A lysine is the residue to watch on this target. Its long side chain offers greasy length for a binder to lie against and a positive charge for it to pair with, and it sits among helices and loops that supply both oily patches and polar backbone. The target is a HEPN domain-containing protein from Bacteroidia, and the binder is an antibody Fv, with a heavy chain (HC) and a light chain (LC). Every structure and every binding outcome here is a computed estimate, still to be tested by experiment.

Target sequence: MELSSKEFIQKVFIEETENLVRQGFYHFAFVIMSQALETLGSFLDSKPLKARDQSKLRFSHAMNKLMPIKYARLNDNHLLYDQLRASLAHTFTTSRQIILSSRTNHEFGKKHLQKQDDKLILVAEDFYEDLKKACLRLLNGMEKGIVSDKKINTEFYYCF

Starting design, HC then LC: VH: EVQLVESGPGLVQPSQSLSITCTVSGFSLTKYEIHWVRQSPGKGLEWLGVIYFNGFVKYNAAFISRLSITKDNSKSQVFFKMNSLQPNDTAVYYCDRPLDLLSLDTYWGQGTLVTVSA VL: DVLMTQSPLSLPVSLGDQASISCRSSQTLSSSDGNNNLEWYLQKPGQSPKLLIYKVSNRYYGVPDRFSGSGSGTDFTLKISRVEAEDLGVYYCFQNNYEHYTFGGGTKLEIK

A model of the two together, with the target as the first chain:
């Protein structure tokens, strides 16, 4: 009943998140994906998963080492963390400088990571593809024994 | 075959800039990160910075004000530039591909000696 | 910053001796999940550094079994059970915290 970190990333961050995006649950997908990046960043330090006051830094680690370069540039001085990740966690909404969209939207669907009227456009399907690649990069590190496969310890009963 | 080769100026005058090119072969800079390390008689090995697969650069804080690392993926080249050299910057400069998320294989260039005249 | 302090700075030996090199970090490198990013390098005269040990105790590809690494927390040791001439050179410990990449000051293993 205990999932390894490798199994958790594959099942939860890759497979279940894909299902959310494919079925059009875009808002929930963005909440999950923004949190997943912080969790992925936790593998880039030596602290326990639940160490206090690591959220900003771990989100930055994922931007800088796992995601396409534009995310790191957009997160200068933790800006993307504040506007997306922290805002979604606190209010279930983003800052006014973020437009959440999908590929089916005629105005924004092809504009992932572009700005329009000083607002950053995030497209759920494209954000997911970038997140998936970040996950696969970390999974490779776990397979090679470079990254611990035990940082996520699911001691609760995972019985789905 | 994986190789890294540093190409630098050898001799630099005080206060001038240093430019070193690391040319890689046998792998893609779009997948692997490259680190810079120097070795001086007084300080041994010093880590200087890294350029990640995506182009993000992290610098040793002691060098960040005068160091720039960039790359051209299509040319398989990483560029190291350091300003305002002084005699204590005399060292052998290395580029390397250390252990990372994609591989347990490690590779170092042969190093290039840079001498800053007194 | 994580400071890495090696001792001794110079270790004179006779061939066939045991050798022990210490590395101490200013912050704990171990975590509750066992993630220990400490490495040992050897640099022989005229050569680039070469990885000997990664993650405290794992011998890198091709490293003889007379080399062993151990330690936890802030204290780490490299041992050579029987020194051979090819083992002479400067040994460096190295820690890889994403925020901090730090070499130790080096230990020169040399003939008495």
């Amino acid at each position: 009943m205990e999932l390894s970190s490798k199994e958790f990333i594959q099942k939860v961050f890759i497979e279940e998140t894909e299902n959310l995006v494919r079925q059009g649950f875009y808002h929930f997908a963005f909440v999950i994906m923004s949190q997943a990046l912080e969790t992925l960043g936790s593998f880039l330090d030596s602290k326990p998963l639940k160490a206090r006051d690591q959220s900003k830094l771990r989100f930055s680690h994922a931007m800088n080492k796992l995601m396409p370069i534009k995310y790191a540039r957009l997160n200068d001085n933790h800006l993307l963390y504040d506007q997306l990740r922290a805002s979604l966690a606190h209010t279930f909404t983003t800052s006014r400088q973020i437009i959440l969209s999908s590929r089916t939207n005629h105005e924004f669907g092809k504009k992932h990571l572009q700005k329009q009227d000083d607002k950053l456009i995030l497209v759920a399907e494209d954000f997911y593809e970038d997140l998936k690649k970040a996950c696969l990069r970390l999974l490779n590190g776990m397979e090679k024994g470079i990254v611990s496969d035990k940082k996520i310890n699911t001691e609760f009963y995972y019985c789905f | 075959e994986v190789q890294l080769v540093e190409s630098g100026p050898g001799l630099v005058q005080p206060s001038q800039s240093l430019s070193i090119t690391c040319t890689v072969s046998g792998f893609s800079l779009t997948k692997y990160e490259i680190h810079w390390v120097r070795q001086s008689p007084g300080k041994g090995l010093e880590w200087l910075g890294v350029i990640y697969f995506n182009g993000f650069v992290k610098y040793n804080a002691a060098f960040i004000s005068r160091l720039s690392i960039t790359k051209d993926n299509s040319k398989s080249q990483v560029f190291f530039k350091m300003n305002s050299l002084q005699p204590n910057d005399t060292a052998v400069y290395y580029c390397d591909r250390p252990l990372d998320l994609l591989s347990l294989d490690t590779y170092w260039g042969q190093g290039t000696l840079v001498t800053v005249s007194a | 910053d994580v400071l890495m302090t090696q001792s001794p700075l110079s270790l004179p030996v006779s061939l066939g001796d045991q050798a022990s090199i210490s590395c101490r970090s200013s912050q704990t490198l171990s975590s509750s999940d066992g993630n220990n990013n400490l490495e040992w390098y050897l640099q022989k005269p005229g050569q680039s550094p070469k990885l000997l040990i990664y993650k405290v105790s794992n011998r890198y590809y091709g490293v003889p079994d007379r080399f062993s690494g151990s330690g936890s927390g802030t204290d780490f040791t490299l041992k050579i059970s029987r020194v051979e001439a090819e083992d002479l050179g400067v040994y460096y410990c190295f820690q890889n915290n994403y925020e901090h990449y730090t070499f130790g000051g080096g230990t020169k293993l040399e003939i008495k």

Residues are numbered sequentially along each chain, not by an antibody scheme. The lysine is target K65. In the starting design, HC Y52 and LC Y98 both rest against it. Each variant below is compared with the best design so far, which at first is the starting design.

### HC N54→Q

HC N54 sits in CDR-H2. Affinity of the binder for the target following N54→Q, with the best design so far as reference, is predicted to decrease. The contacts don't say why. N54's side chain hydrogen-bonds to the backbone of target N64 and M67 and rests against P68 and I69, and Q54 does all of that too. HC D100 even gains a salt bridge with target K65. Q is simply N with a longer side chain, so the extra length may fit less comfortably here. The starting design stays the reference.

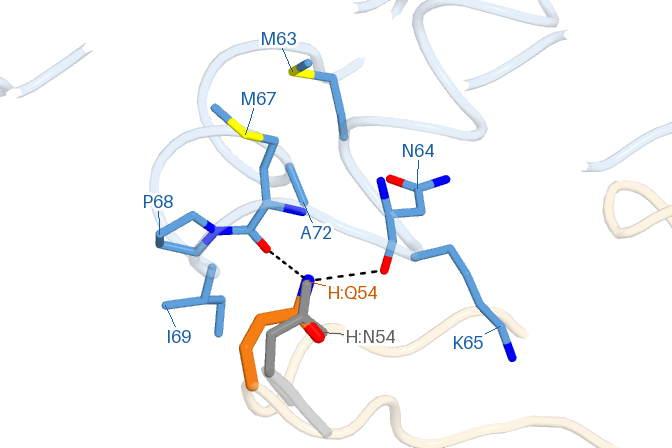
HC N54→Q in close-up, with the old side chain in gray, the new one in orange and target residues, including N64, M67, P68 and I69, in blue. Dashes in these pictures mark polar contacts in a single prediction; the text follows the consensus of the predictions, so the two can differ.

### LC S32→D

LC S32 is in CDR-L1, at the edge of the interface. Carrying S32→D, the binder is predicted to bind better than the best design so far. S32 only grazes target P48, while D32 comes lightly near K150. Around it, LC D33 now rests against P48 and HC Y52 against N64, while LC E99 lets go of L57. A likely reason is charge: a negative side chain suits a neighborhood containing a lysine, even without a defined salt bridge. This variant becomes the best design so far.

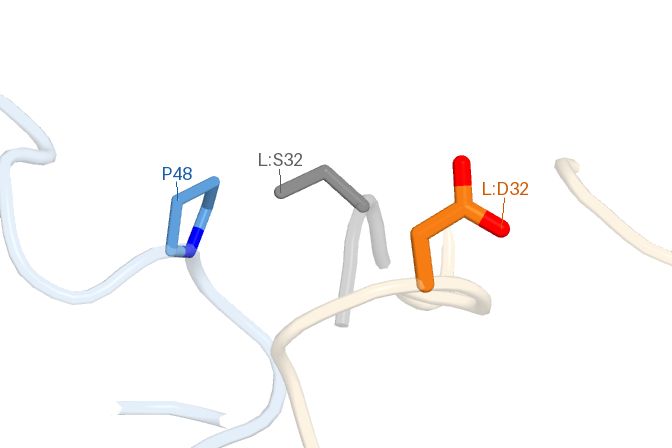
LC S32→D in close-up, with target P48.

### HC N54→V + LC S30→L

This variant returns to HC N54 and adds a substitution at LC S30 in CDR-L1. Modeling suggests that, upon N54→V + S30→L, the binder loses a great deal of affinity for the target. The model settles on no dependable placement, so there are no new contacts to read. In the reference, N54 hydrogen-bonds to the backbone of target N64 and M67, and S30 lightly meets S46. V cannot make side-chain hydrogen bonds, which may be part of the trouble, but the two substitutions came together and neither can be blamed alone. The S32→D design remains the reference.

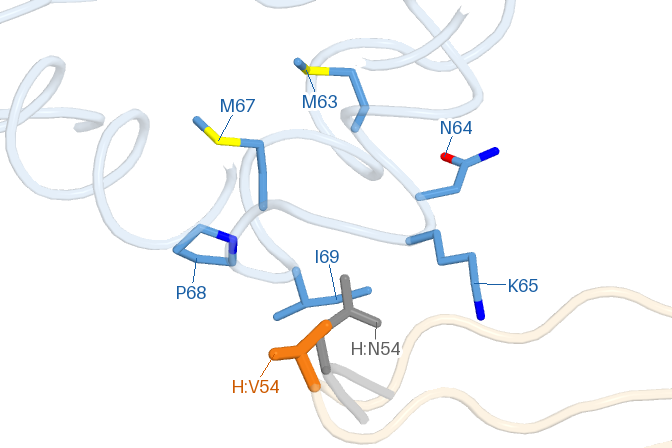
HC N54→V, laid onto the earlier design's pose, near target N64, M67, P68 and I69.

### LC Y98→F

LC Y98 is in CDR-L3, and this substitution removes only its hydroxyl. In this model, Y98→F appears to leave the binder no better or worse at binding the target. Y98 lies against target L44 and K65; F98 keeps L44 but gives up K65. On the heavy chain, L102 picks up R137 and Y52 loses N64. The aromatic ring, which both residues share, probably does most of the work here. The reference doesn't change.

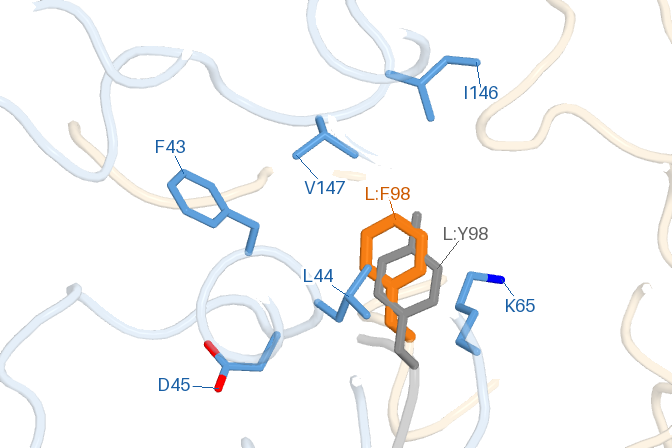
LC Y98→F in close-up, with target L44, K65 and nearby residues.

### LC D33→N

LC D33, in CDR-L1, trades a charged side chain for a neutral one of nearly the same shape. As far as binding the target goes, D33→N is predicted to be neutral. D33 rests against target P48, whereas the side chain of N33 hydrogen-bonds to E155. LC N35 also gains a backbone-to-backbone hydrogen bond with D45, and LC E99 regains L57. Losing a negative charge near the acidic E155 should help a little, but giving up P48 may cancel it. The S32→D design stays in place.

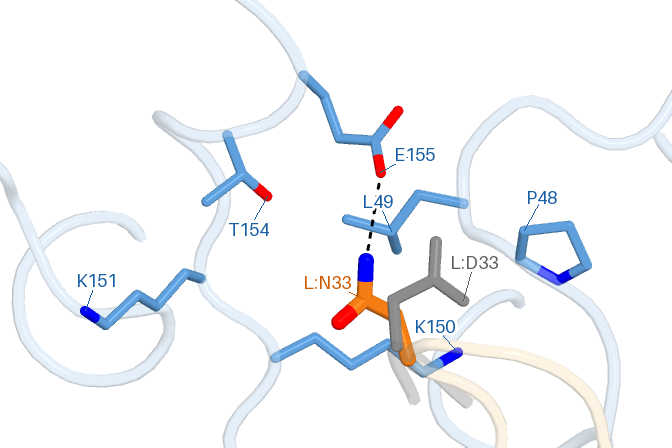
LC D33→N in close-up, with target P48, K150 and E155 among the residues drawn.

### LC N97→Q

LC N97 is in CDR-L3, and Q makes its side chain longer. Affinity of the binder for the target following N97→Q, with the best design so far as reference, is predicted to decrease sharply. N97 has light contact with target L44, D45 and S46; Q97 settles against S46 alone. The heavy chain changes as well. The backbone of L101 gains a hydrogen bond to N140, but E33 loses its salt bridge with K65, L101 no longer reaches K65, and Y52 leaves N64. The longer side chain may crowd a tight spot and disturb the hold on K65. Nothing is carried forward.

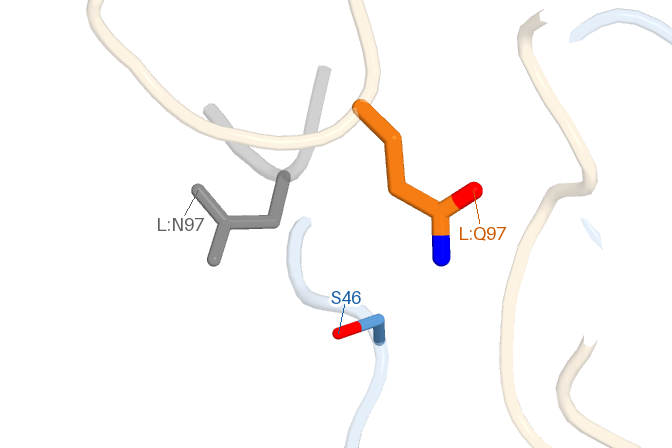
LC N97→Q in close-up, with target S46.

### LC D33→W + LC N35→S

Both substitutions fall in CDR-L1. Carrying D33→W + N35→S, the binder is predicted to bind far worse than the best design so far. W33 still rests against target P48, as D33 does. N35 has more to lose: its side chain hydrogen-bonds to the backbone of F43, D45 and S148, and its own backbone bonds to S46, while S35 holds no lasting contact. HC L101 also leaves K65. New hydrogen bonds appear from the backbone of HC L101 to N140 and from LC K55 to the backbone of G145, without rescuing the variant. The shorter S probably cannot reach as N does, though the bulky W may share the blame. The reference stands.

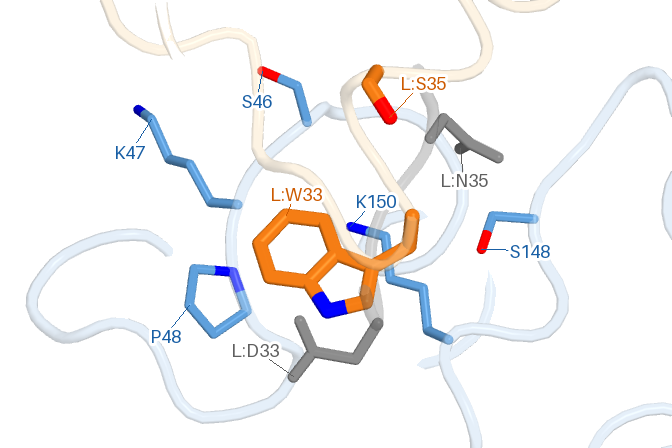
LC D33→W + N35→S in the new pose with the old binder laid over it, near target S46, P48, S148 and K150.

### HC Y52→E

HC Y52 is in CDR-H2, and here an aromatic side chain gives way to an acidic one. Modeling suggests that, upon Y52→E, the binder loses a great deal of affinity for the target. Y52 lies against target N64 and K65 in the reference; E52 yields no trustworthy pose. A negative charge near K65 sounds attractive on paper, but it apparently does not make up for the lost aromatic surface. The S32→D design is still the one to beat.

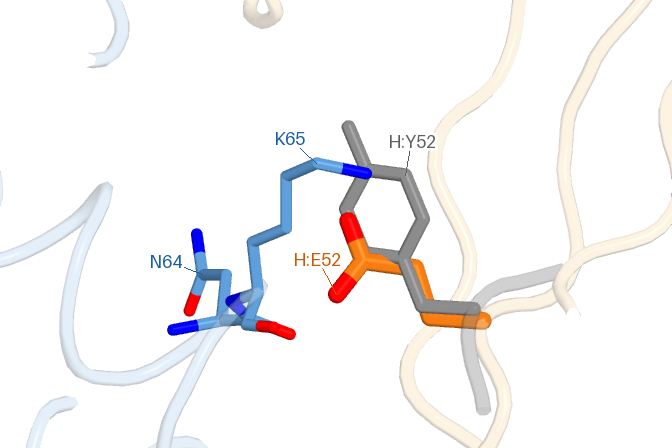
HC Y52→E, laid onto the earlier design's pose, near target N64 and K65.

### HC G55→V + LC Y98→F

HC G55 is in CDR-H2, beside N54, and LC Y98→F returns as its partner. In this model, G55→V + Y98→F appears to leave the binder much worse at binding the target. No reliable pose emerges. In the reference, G55 lightly meets target I69, and Y98 lies against L44 and K65. Y98→F on its own was neutral against this same reference, so suspicion falls on G55→V, or on the pairing. Any side chain is bulkier than glycine's, and there may be no room for it. The reference is unchanged.

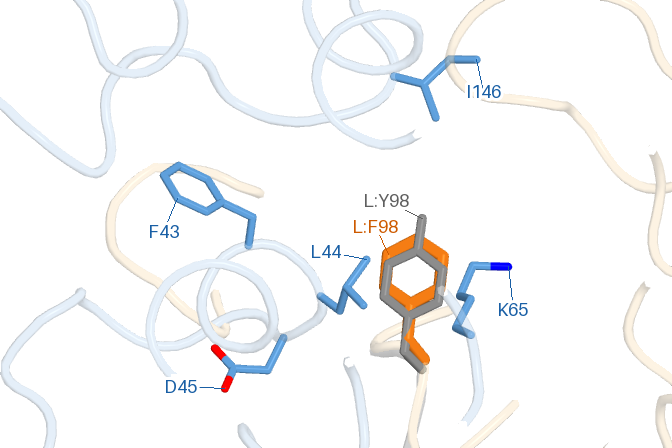
LC Y98→F from this variant, laid onto the earlier design's pose, near target L44, D45, K65 and I146.

### HC L102→Q + LC E99→Y

This variant pairs a CDR-H3 substitution with one in CDR-L3. As far as binding the target goes, L102→Q + E99→Y is predicted to be beneficial. LC E99 rests against target H61 only; Y99 spreads over L44, H61, N64 and K65, and its side chain hydrogen-bonds to N64. HC L102 lies against N140, and Q102 instead bonds to N140 through its backbone. HC L101 and LC G34 also gain backbone hydrogen bonds, to N140 and S148. LC N35 exchanges its bonds to the backbone of F43 and S148 for one to that of S46, and LC Y98 leaves L44. The broad aromatic ring of Y99 is a plausible contributor, but the two substitutions are not separated. Both are carried forward in the new best design so far.

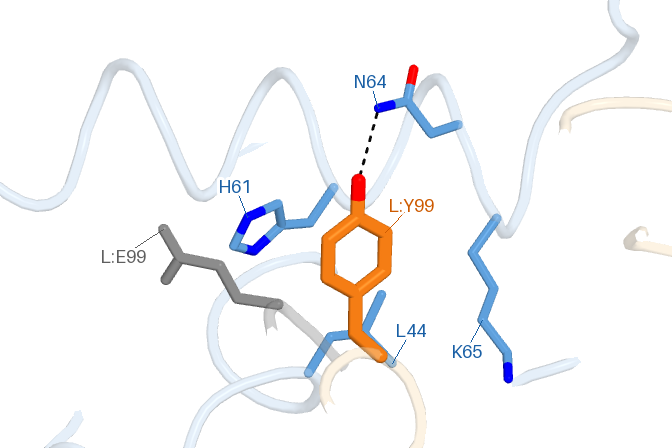
LC E99→Y in the new pose with the old binder laid over it, near target L44, H61, N64 and K65.

### LC L29→Y + LC N97→R

L29 is in CDR-L1 and N97 in CDR-L3. Affinity of the binder for the target following L29→Y + N97→R, with the best design so far as reference, is predicted to decrease. Y29 firms up a faint contact with target S46. R97 also goes to S46, abandoning L44 and D45. Elsewhere, the backbone hydrogen bonds of HC Q102 to N140 and LC G34 to S148 disappear, and LC D33 leaves P48, though its backbone now bonds to S148. R is much larger than N, which may not suit position 97, but L29→Y changed too. The previous design stays.

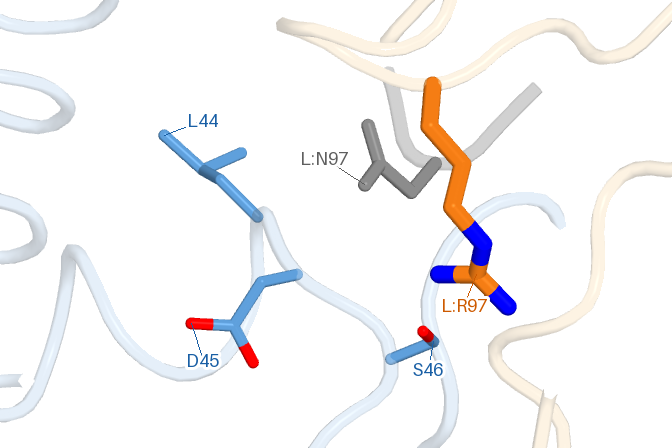
LC N97→R in close-up, with target L44, D45 and S46.

### HC Q102→N + LC N97→Y

HC Q102 gets a shorter side chain, while LC N97 gets a large aromatic one. Carrying Q102→N + N97→Y, the binder is predicted to bind far worse than the best design so far. Locally, the contacts look respectable: the side chain of N102 hydrogen-bonds to target N140, and Y97 rests against D45 and S46 and bonds to the backbone of S46. But Y97 gives up L44, HC D100 loses its salt bridge with K65, and the LC G34 bond to S148 goes. The lost charge pairing may matter, but the substitutions cannot be told apart. Neither is kept.

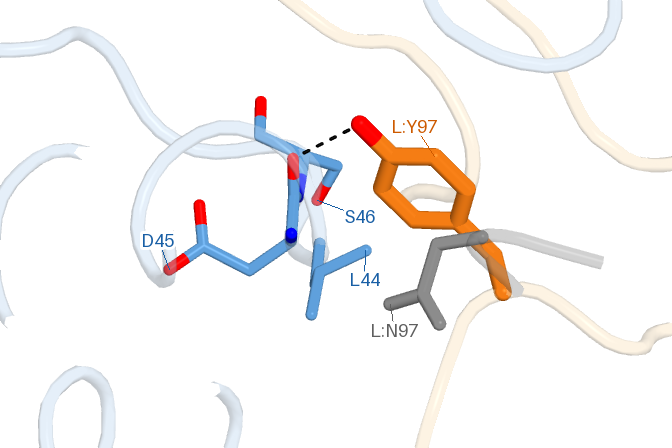
LC N97→Y in close-up, with target L44, D45 and S46.

### LC N35→Y

LC N35, in CDR-L1, changes alone this time. Modeling suggests that, upon N35→Y, the binder loses affinity for the target. N35's side chain hydrogen-bonds to the backbone of target S46 and rests against that residue; Y35 moves to V147 and S148. HC L101 and L104 gain G141 and K144, and LC Y98 gains L44, yet the HC D100 salt bridge with K65 and the HC Q102 backbone bond to N140 are lost. The larger Y probably cannot replace N's compact polar contact. The reference holds.

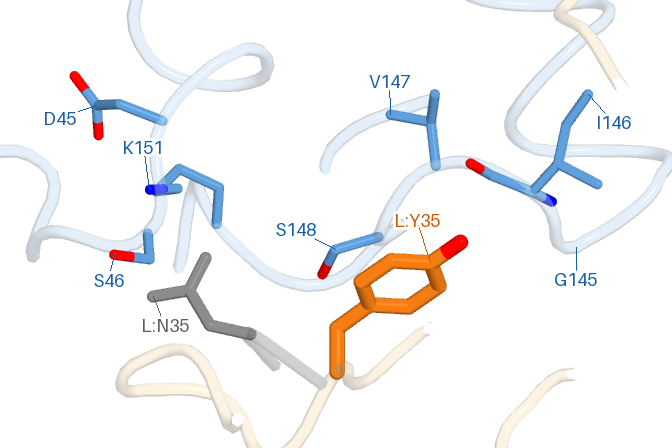
LC N35→Y in close-up, with target S46, V147 and S148 among the residues drawn.

### LC Y98→F, in the new reference

LC Y98 now has different surroundings. In this model, Y98→F appears to leave the binder no better or worse at binding the target. Y98's backbone hydrogen-bonds to target K65, its side chain bonds to the backbone of I146, and it rests against I146 and V147. F98 keeps everything except the side-chain bond. LC D33 gains a backbone-to-backbone bond with K151, and LC N97 drops L44. Again the ring seems to count for more than the hydroxyl. The best design so far keeps its Y.

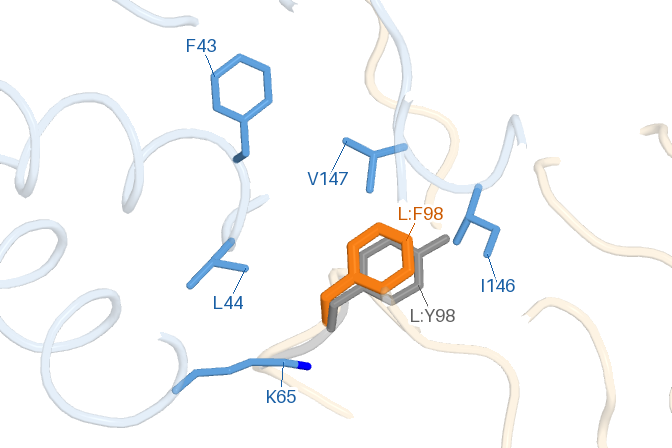
LC Y98→F in close-up, with target K65, I146 and V147 among the residues drawn.

### HC L99→Y + LC Y99→R

These two positions share a number but sit on different chains, in CDR-H3 and CDR-L3. As far as binding the target goes, L99→Y + Y99→R is predicted to be strongly detrimental. The model offers no believable pose. HC L99 has no lasting contact with the target, but LC Y99 covers L44, H61, N64 and K65 and hydrogen-bonds to N64. R would put a positive charge near the like-charged K65, a plausible source of trouble, though HC L99→Y may also contribute. The reference is untouched.

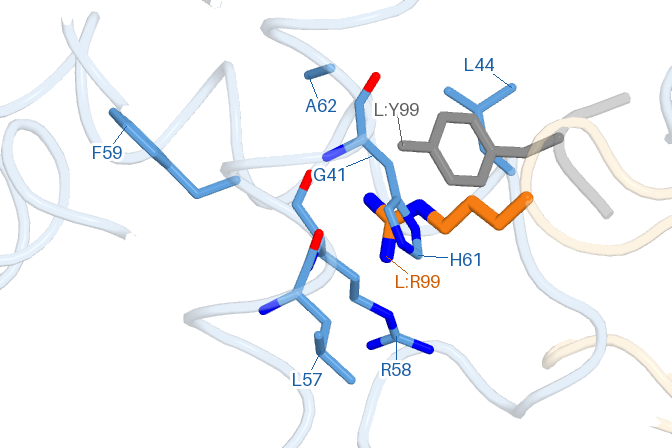
LC Y99→R, laid onto the earlier design's pose, near target L44, L57 and H61.

### HC T30→S + LC D33→N

HC T30 is in CDR-H1, and LC D33→N is tried again, now in the newer design. Affinity of the binder for the target following T30→S + D33→N, with the best design so far as reference, is predicted to be maintained. Neither T30 nor S30 makes lasting contact with the target. D33 rests against P48 with its negative charge close to that of E155; N33 touches K150, K151, T154 and E155 only lightly. Relief from the like charges may offset the loss of P48. Neither substitution is adopted.

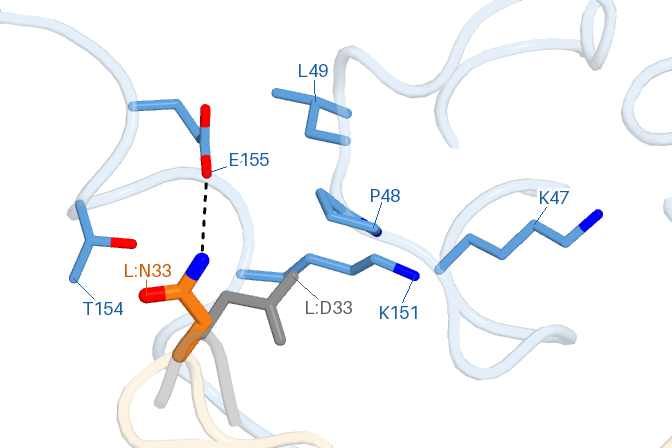
LC D33→N in close-up, with target P48, K151 and E155 among the residues drawn.

### HC Q102→M + LC N37→K

HC Q102 becomes greasy, and LC N37, in CDR-L1, becomes long and positively charged. Carrying Q102→M + N37→K, the binder is predicted to bind worse than the best design so far. M102 lies against target R137 and loses the backbone hydrogen bond to N140. N37 hydrogen-bonds to S46, while K37 just brushes I146. The HC D100 salt bridge with K65 and the LC G34 backbone bond to S148 vanish too, outweighing new heavy-chain contacts with G141 and K144. Fewer polar pairings may explain the drop, with no way to divide it between the substitutions. The reference survives.

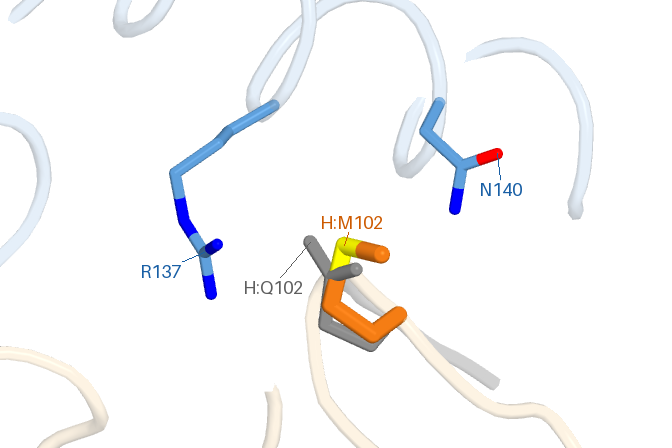
HC Q102→M in close-up, with target R137 and N140.

### The final design

The best design overall carries LC S32→D, HC L102→Q and LC E99→Y. It is predicted to bind far better than the starting design, and the model is confident of its interface.

Final design, HC then LC: VH: EVQLVESGPGLVQPSQSLSITCTVSGFSLTKYEIHWVRQSPGKGLEWLGVIYFNGFVKYNAAFISRLSITKDNSKSQVFFKMNSLQPNDTAVYYCDRPLDLQSLDTYWGQGTLVTVSA VL: DVLMTQSPLSLPVSLGDQASISCRSSQTLSSDDGNNNLEWYLQKPGQSPKLLIYKVSNRYYGVPDRFSGSGSGTDFTLKISRVEAEDLGVYYCFQNNYYHYTFGGGTKLEIK

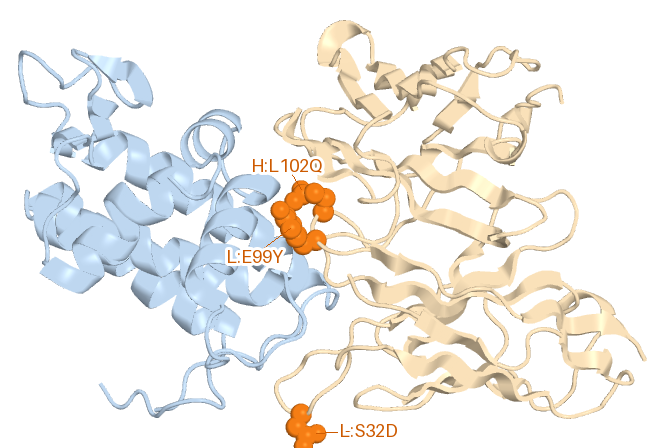
The whole final complex, with the target in pale blue, the binder in pale orange and the side chains that differ from the start as orange spheres.

### What this target wants from a binder

The predictions favor surrounding target K65 with both aromatic surface and negative charge. In the final model, HC Y52 and LC Y99 lie against it, while HC E33 and D100 form salt bridges with it. The roles are not interchangeable: an acid at HC 52 is predicted to be very costly. At LC 99, Y is favored over E and R, though each comparison came with a second substitution.

CDR-H2 is best left compact and polar beside target N64 and M67. HC N54 outperforms even the closely related Q, and V fared badly there in a pair. HC G55 probably needs to stay small.

On the light chain, N35 suits the polar backbone around target S46; Y is predicted to be worse, and S did poorly alongside another change. N97 also looks best kept: Q alone is very costly, and R and Y both appeared in weaker pairs. LC 98 wants an aromatic ring, with Y and F about equal. LC 33 tolerates D or N, while W remains doubtful. A negative charge at LC 32 is favored near target K150.

HC 102 is less settled. Q arrived in a successful pair, and N and M in unsuccessful ones, so Q is the safer choice rather than a proven need. Above all, the predictions caution against judging a substitution by its own contacts: several variants kept or gained local contacts and were still expected to bind less well.